A binder for this site on a phage transcriptional regulator of the RinA family has to meet a chemically mixed surface. Arginines and lysines lie close to acidic side chains, with tyrosine and tryptophan rings among them, so a group that suits one neighbor can repel or crowd the next. All structures and binding outcomes described here are computed predictions, not assay results.

Target sequence: MASKTIEKDKTFSDAEGKLYNYNSMKIELNSLKIDLEYLEIDYKGCKAISYADERTGQTNNISNTVENEVLAKERQIIDIENKIHKKERQIRKIENALELLKEEEKRLVSFRYFSNRKKAPSWLDVGEEIGYSDKKCRVMRNDIINKIKSLI

Starting sequence of the 71-residue minibinder: QEYLDEDEVLDAAQDAMEEMGLDVPLGIFPIAFDRLFEENGGEIPESELSAFLEALKEEILEMMAEEEAAQ

The two are predicted to dock like this:
Amino acid sequence: MASKTIEKDKTFSDAEGKLYNYNSMKIELNSLKIDLEYLEIDYKGCKAISYADERTGQTNNISNTVENEVLAKERQIIDIENKIHKKERQIRKIENALELLKEEEKRLVSFRYFSNRKKAPSWLDVGEEIGYSDKKCRVMRNDIINKIKSLI
Amino acid sequence: QEYLDEDEVLDAAQDAMEEMGLDVPLGIFPIAFDRLFEENGGEIPESELSAFLEALKEEILEMMAEEEAAQ
Repeated sequence: MASKTIEKDKTFSDAEGKLYNYNSMKIELNSLKIDLEYLEIDYKGCKAISYADERTGQTNNISNTVENEVLAKERQIIDIENKIHKKERQIRKIENALELLKEEEKRLVSFRYFSNRKKAPSWLDVGEEIGYSDKKCRVMRNDIINKIKSLI
Repeated sequence: QEYLDEDEVLDAAQDAMEEMGLDVPLGIFPIAFDRLFEENGGEIPESELSAFLEALKEEILEMMAEEEAAQ
């Protein structure tokens, strides 16, 4: 009994958390893409040096250091790419789920969750914005989250 | 009996978190606040504000600990 109730609340809360974090997910994704761009430039430079060492037949400590740097950058690229793909998947699920919503429901979600404000608007504020009572807005919120929580 | 509305309770809750030096993630604070505020019927008597803020603090710390463990 208690565990069933906890799972429902957790799924609902997880969905709300994803909506609150939507804008920061997009910002983080762009930051990761910038990081990857410059890391790929550095990687190409390291590979060029590594090829030069192989041509000259050098097998000293300098050659091992450059080879280790190439391997480290390859690991970093893979890690960033995985983070990018994970963020993209999360964002796409949210955007797809929003297609189920009516225009007034999208306005509620945008104002409550996507405002990117340090202080989230109260349900009184939401009601003033979209033209309903705070009680009605809370009912609409519950309906919205229950519709999309399994998709995101 | 004087009742506080959502805005008044929200301001007090945010001030309490700042006084603790607690930087609560955006995906935690409003969820914890909203749940507890609704459990109290959507209004808080002024005399019960301190108890509400203590319960909120405990909920937020629990949620932050759960998020850190799940990372």

In the starting model, the binder's first helix lies along target Lys119, Ser122 and Trp123. Its second helix runs between the target helix bearing Ser13 and Tyr20 and a basic patch formed by target Arg112, Arg138 and Arg141. All mutations are in the binder, and each candidate is compared with the parent, the best design up to that point.

The first candidate carries Gly27His in helix 2, where the glycine only grazes target Gly17, Tyr20 and Asn21. The complex is predicted to be tighter, and this candidate becomes the parent. His27 rests against those same residues and hydrogen-bonds to Asn21, while binder Leu26 eases away from target Tyr20. The imidazole probably helps by covering surface that glycine leaves open.

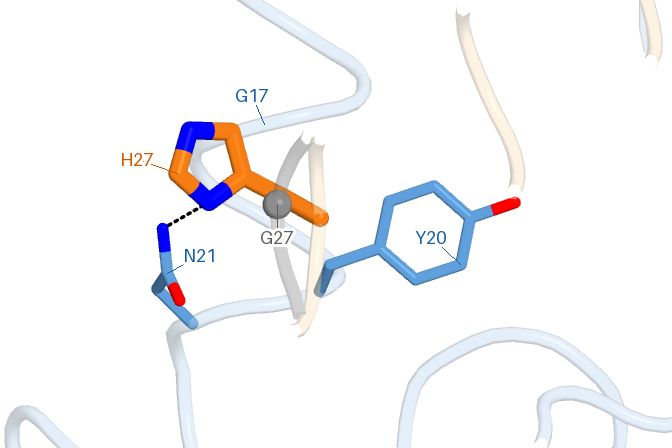
Gly27His beside target Gly17, Tyr20 and Asn21, with the old residue in gray, the new side chain in orange and target residues in blue. Throughout, dashed lines are the polar contacts of just the one model drawn; the text goes by what most predictions agree on, which may be fewer bonds.

Asp7Met replaces a helix 1 aspartate that hydrogen-bonds to target Ser122. When it is modeled, the complex is strongly destabilized. Met7 makes only glancing contact with target Ser122 and Asp125. A thioether is a poor hydrogen-bond acceptor, so the lost bond to the serine is a likely cause.

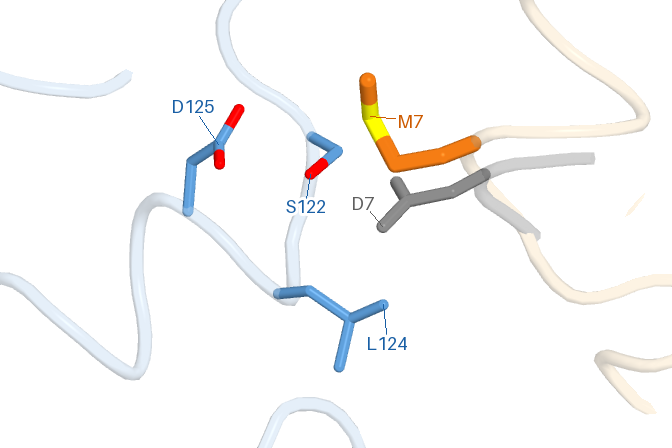
Asp7Met with target Ser122, Leu124 and Asp125.

The next candidate combines Glu6His and Phe37Val. Glu6, in helix 1, lies against target Ser122 and Trp123, hydrogen-bonds to the Trp123 backbone and forms a salt bridge with target Arg138, which Phe37 in helix 2 only brushes. The computed verdict is strongly unfavorable. The binder shifts, His6 retains only faint contact, Val37 has no lasting partner, and binder Asp7 loses its hydrogen bond. Loss of the Glu6 carboxylate could explain this, although the two mutations are not separated.

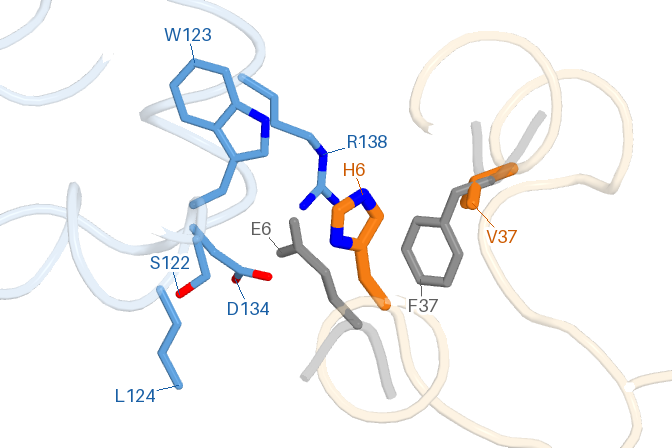
Glu6His and Phe37Val with target Ser122, Trp123, Asp134 and Arg138.

Glu6Gln and Glu38Gln turn two acids into amides. Glu6 engages target Trp123 and Arg138, while Glu38 in helix 2 forms salt bridges with target Lys8, Arg138 and Arg141. The prediction points to a large loss in affinity, and the binder can no longer be placed reliably. Glutamine is nearly the same size as glutamate, which suggests that charge matters at one or both positions.

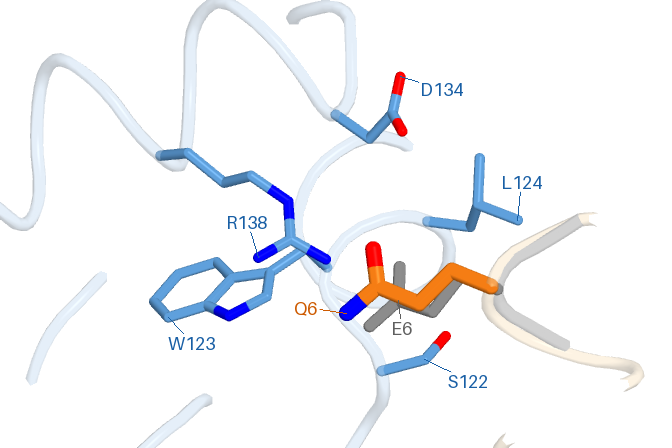
Glu6Gln, overlaid on the parent's pose, with target Ser122, Trp123 and Arg138.

Leu26Ile and His27Tyr alter adjacent residues: a loop leucine that skims target Tyr20, Arg117 and Lys118, and the histidine bonded to target Asn21. For this variant, predicted binding deteriorates. Ile26 settles against Arg117, and Tyr27 keeps contact with target Gly17 and Tyr20 but not Asn21. The larger ring may fit that spot less well, though the isoleucine could also contribute.

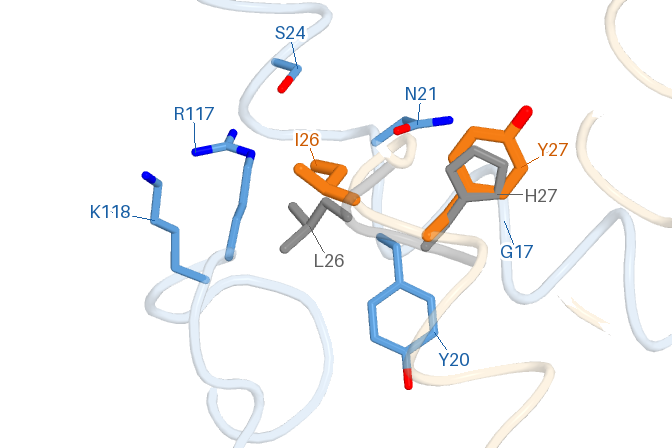
Leu26Ile and His27Tyr with target Gly17, Tyr20, Asn21 and Arg117.

Asp34Met is paired with Phe37Asn in helix 2. Asp34 forms salt bridges with target Arg112, Arg138 and Arg141 and hydrogen-bonds to Trp123, while Phe37 sits at the fringe of Arg138. The complex is expected to be far looser than the parent's. The binder moves, leaving Met34 against target Lys8, Asp9, Lys10 and Ser13, Asn37 without a steady contact, and binder Glu6 detached from Trp123. The arginine cluster probably needs the countercharge that aspartate supplies.

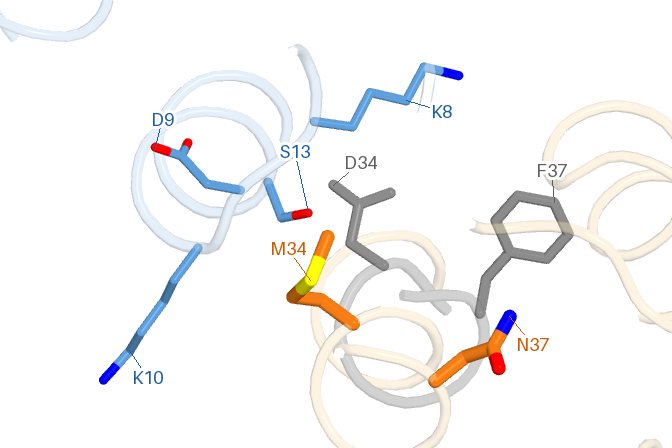
Asp34Met and Phe37Asn, with the parent overlaid on the new pose, beside target Lys8, Asp9, Lys10 and Ser13.

Glu6Met alone replaces the acid that engages target Trp123 and Arg138 and sits near the like-charged target Asp134. In the model, the complex is destabilized. Met6 nestles against target Trp123, Leu124 and Asp134. Elsewhere, binder Glu18 gains a salt bridge to target Lys119, and His27 lets go of target Asn21. Nonpolar contact and relief from repulsion apparently do not repay the lost backbone hydrogen bond and Arg138 pairing.

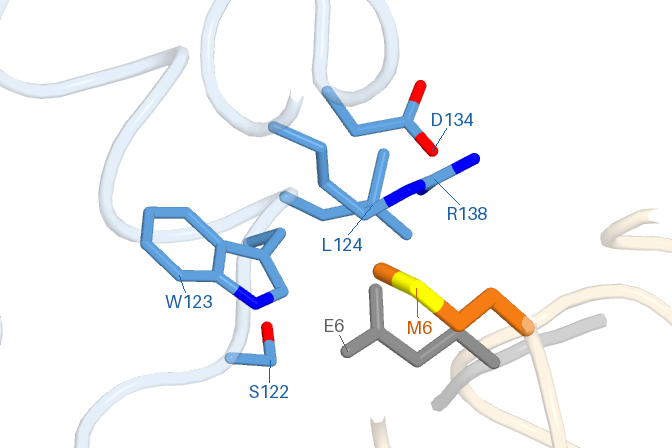
Glu6Met with target Trp123, Leu124, Asp134 and Arg138.

Glu6Leu changes the same glutamate, this time with Ile31Tyr at a helix 2 residue that leans on target Glu16 and Tyr20. The predicted effect on binding is very unfavorable, and no dependable arrangement of the complex emerges. Leucine cannot reproduce the polar bonds of Glu6, and tyrosine may crowd position 31, but the share of each is unknown.

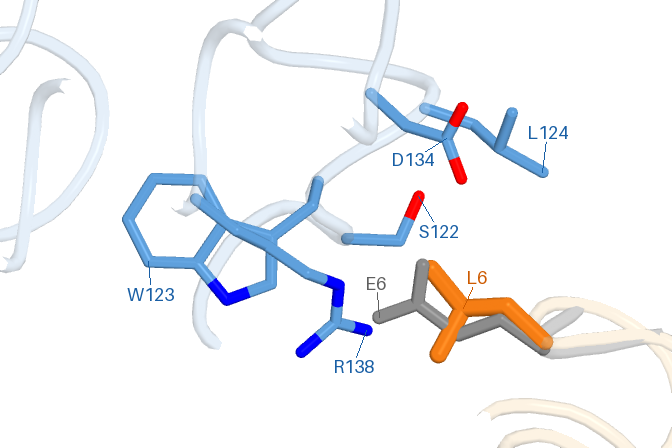
Glu6Leu, overlaid on the parent's pose, with target Ser122, Trp123 and Arg138.

His27Ser and Pro30Thr change two helix 2 residues that rest on target Tyr20, with the histidine also reaching target Gly17 and Asn21. The calculation suggests a loss in affinity. Both new side chains still meet Tyr20, and binder Leu26 picks up target Lys119, but the Gly17 and Asn21 contacts disappear. Either the reduced coverage or threonine's branched side chain could be responsible.

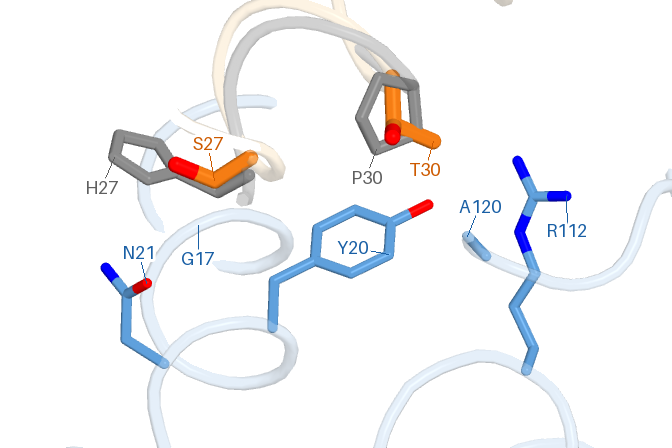
His27Ser and Pro30Thr with target Gly17, Tyr20, Asn21 and Ala120.

Pro30Phe enlarges the residue beside target Tyr20, while Glu38Asp shortens the acid paired with target Lys8, Arg138 and Arg141. For this candidate, modeled binding deteriorates sharply. Phe30 touches target Tyr20 and Ala120. Asp38 keeps the arginine salt bridges but loses Lys8 and its close fit against Arg138. Excess bulk at position 30 and shorter reach at position 38 are both plausible causes.

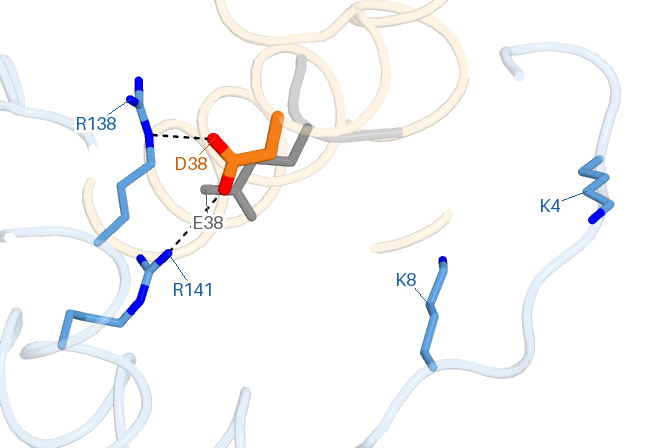
Glu38Asp with target Lys4, Lys8, Arg138 and Arg141.

Glu6Tyr and Gln14Trp put aromatic rings on helix 1, replacing the acid paired with target Arg138 and a glutamine lying against target Lys119. When they are introduced, predicted binding is greatly weakened. Trp14 stays on Lys119, and Tyr6 contacts target Ser122, Trp123 and Leu124, even keeping a hydrogen bond to the Trp123 backbone. The salt bridge is gone, which again points to the charge at position 6, although a cost from tryptophan cannot be excluded.

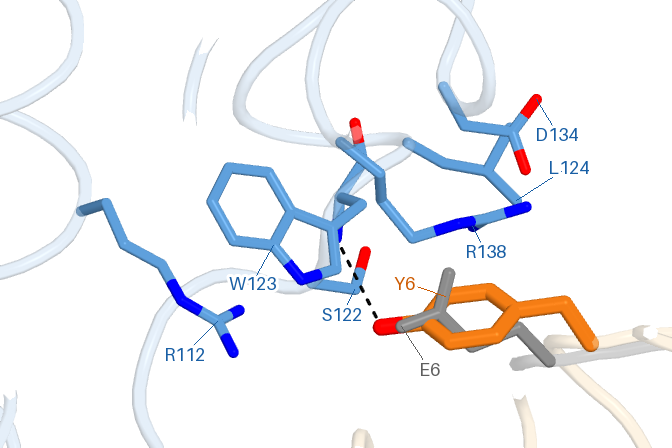
Glu6Tyr with target Ser122, Trp123, Leu124 and Arg138.

Ile31Arg and Phe37Leu replace the isoleucine against target Glu16 and Tyr20 and the phenylalanine at the edge of target Arg138. The complex is predicted to be much looser, with no placement certain enough to assign contacts. Arginine may be a poor substitute for compact nonpolar packing, or Phe37 may support the binder's own fold.

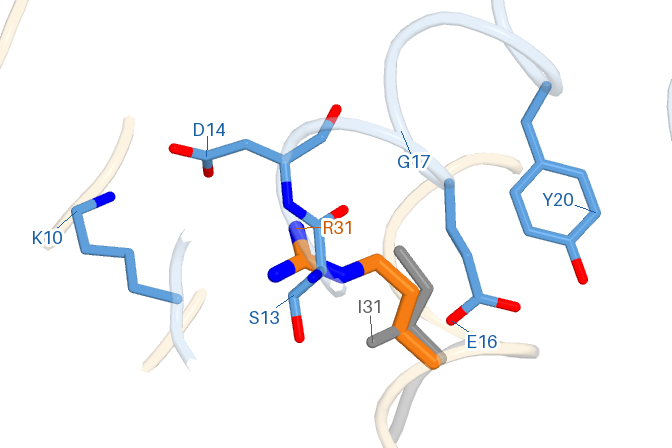
Ile31Arg, overlaid on the parent's pose, with target Ser13, Glu16, Gly17 and Tyr20.

Gln14Phe and Asp34Leu make two polar positions hydrophobic, one beside target Lys119 and the other facing the target's arginine cluster and Trp123. Modeling shows a heavily destabilized complex whose geometry is uncertain. As with methionine, leucine at position 34 would leave the arginines without this acidic partner. That is the likelier cause, though Phe14 is not examined alone.

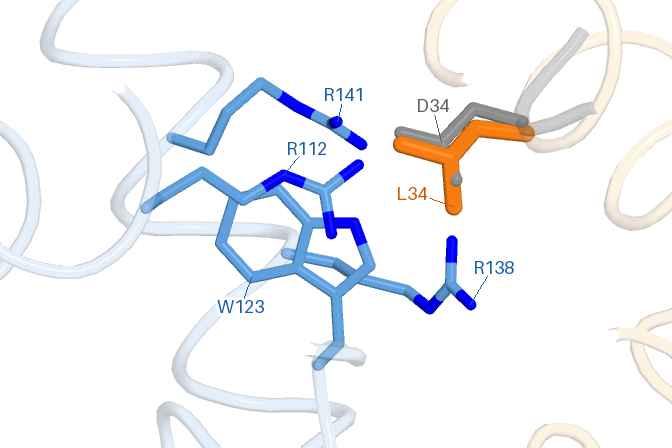
Asp34Leu, overlaid on the parent's pose, with target Arg112, Trp123, Arg138 and Arg141.

Asp7Glu lengthens the acid bonded to target Ser122, and Arg35Met replaces a helix 2 arginine that hydrogen-bonds to target Ser13. The prediction indicates no real difference in affinity, so the parent is retained. Glu7 preserves the Ser122 bond despite lying near target Asp125, and Met35 has no persistent contact. Unless the effects cancel, position 7 accepts either acid and the Ser13 bond contributes little.

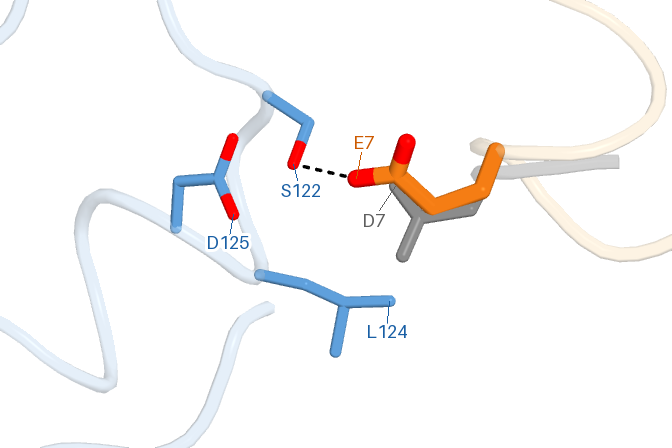
Asp7Glu with target Ser122, Leu124 and Asp125.

His27Ser and Pro30Ser revisit the pair on target Tyr20, including the histidine bonded to target Asn21. The computed verdict is neutral, and the parent stays. Both serines touch Tyr20, and binder Leu26 gains target Lys119 and Ala120, perhaps offsetting the histidine's lost contacts. This candidate differs from the earlier serine and threonine combination only at position 30, so the smaller, unbranched residue appears to fit better there.

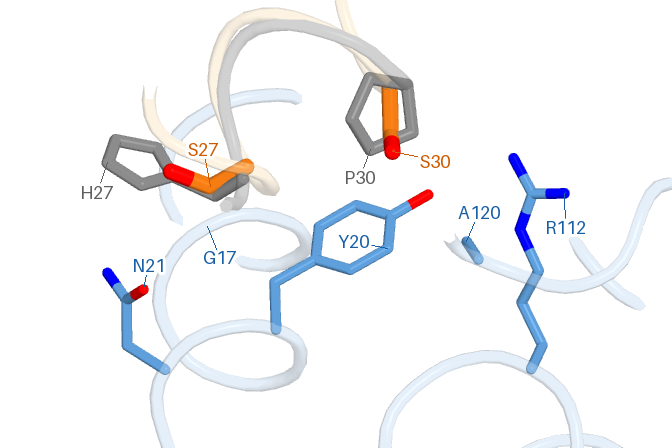
His27Ser and Pro30Ser with target Gly17, Tyr20, Asn21 and Ala120.

Pro30Ile changes only the proline that lies against target Tyr20. For this variant, binding is expected to decline. Ile30 contacts target Tyr20 and Ala120, but binder His27 loses both its packing and its hydrogen bond with target Asn21. Added bulk may nudge this part of helix 2 out of position, consistent with the threonine and phenylalanine candidates.

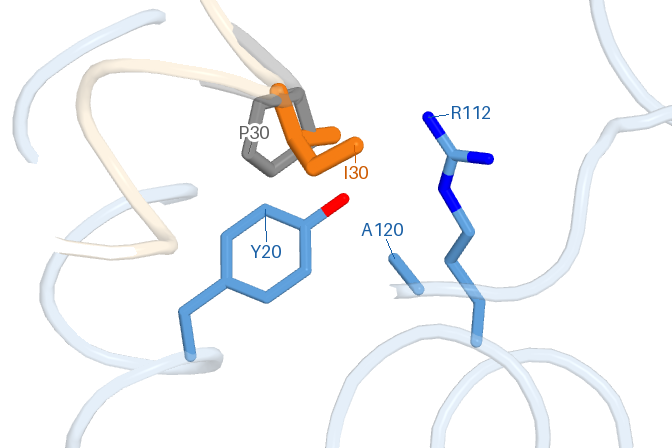
Pro30Ile with target Tyr20, Arg112 and Ala120.

Glu38Gly removes the side chain that pairs with target Lys8, Arg138 and Arg141. With this mutation in the parent, predicted binding is severely weakened, and the model finds no trustworthy binding mode. The missing salt bridges are the probable reason, although glycine may also loosen the helix.

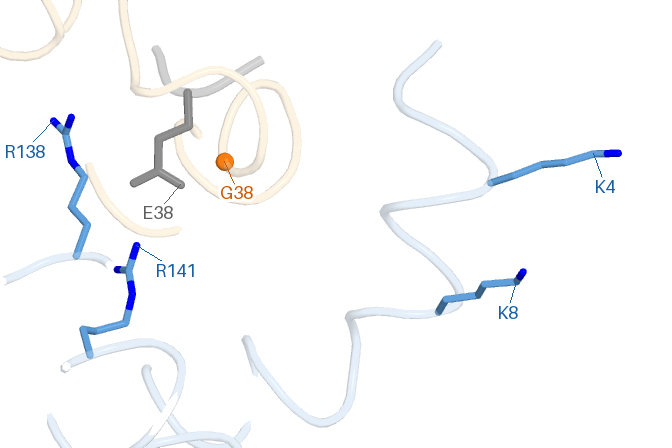
Glu38Gly with target Lys4, Lys8, Arg138 and Arg141.

Asp34Val alone replaces the acid held by target Arg112, Trp123, Arg138 and Arg141. The computed complex is far looser than the parent's and has no well-defined orientation. Valine offers neither a charge nor a side-chain hydrogen bond, supporting the inference that the carboxylate is also what the methionine and leucine candidates lack.

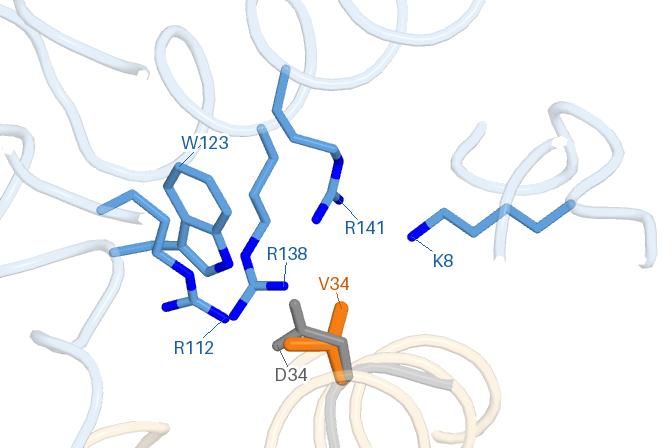
Asp34Val, overlaid on the parent's pose, with target Arg112, Trp123, Arg138 and Arg141.

Gly42Leu, in the loop after helix 2, is combined with Ala51Glu in helix 3. Neither original residue has a stable contact with the target. When the pair is modeled, the complex is stabilized, and both mutations are carried forward. Leu42 lies against target Lys135 and Arg138, binder Leu26 gains target Lys118, and Glu51 remains off the interface. Leucine plausibly covers the aliphatic stems of the basic side chains, but an indirect contribution from the added negative charge is also possible.

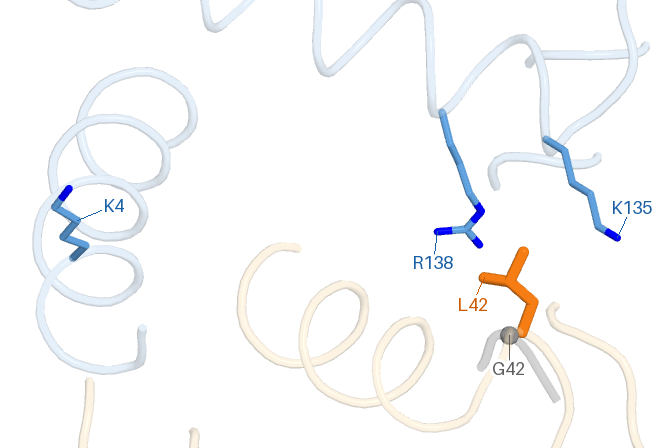
Gly42Leu with target Lys4, Lys135 and Arg138.

The best design overall therefore carries Gly27His, Gly42Leu and Ala51Glu. It is predicted to bind far better than the starting design, and its interface is modeled with confidence.

Final sequence: QEYLDEDEVLDAAQDAMEEMGLDVPLHIFPIAFDRLFEENGLEIPESELSEFLEALKEEILEMMAEEEAAQ

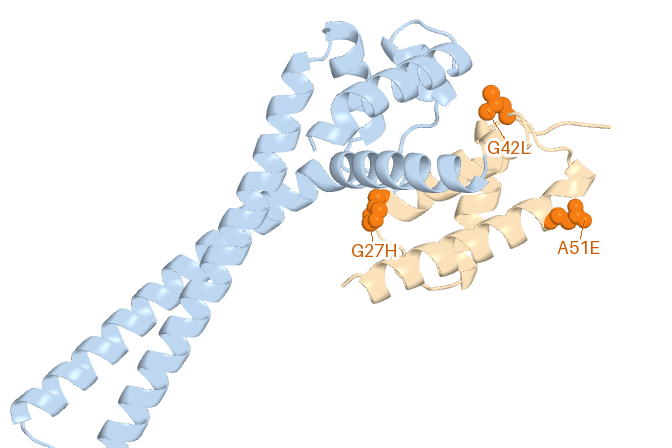
The whole final complex, with the target in pale blue, the binder in pale orange and the side chains that differ from the start as orange spheres.

Against this target, the predictions favor a binder anchored by acids. Glu6, Asp34 and Glu38 converge on target Arg138 and between them also engage target Arg112, Arg141 and Trp123. Replacing any one of them alone with an uncharged residue lowers predicted binding, even though Glu6 and Asp34 sit near acidic target residues. Binder position 7 appears to need a hydrogen-bond acceptor for target Ser122, with either aspartate or glutamate serving.

Around these anchors, the models favor histidine at binder position 27 against target Gly17, Tyr20 and Asn21, a compact residue such as proline or serine at position 30, and the original isoleucine at position 31. Leucine at position 42, assessed only together with Glu51, extends the interface over target Lys135 and Arg138, while binder Arg35 appears replaceable. Every candidate that changes Gln14, Ile31 or Phe37 fares poorly, but always alongside another mutation, so their individual needs remain uncertain. The clearest changes to avoid are added bulk at position 30 and the exchange of an interface carboxylate for a neutral or hydrophobic group, even one that makes new contacts.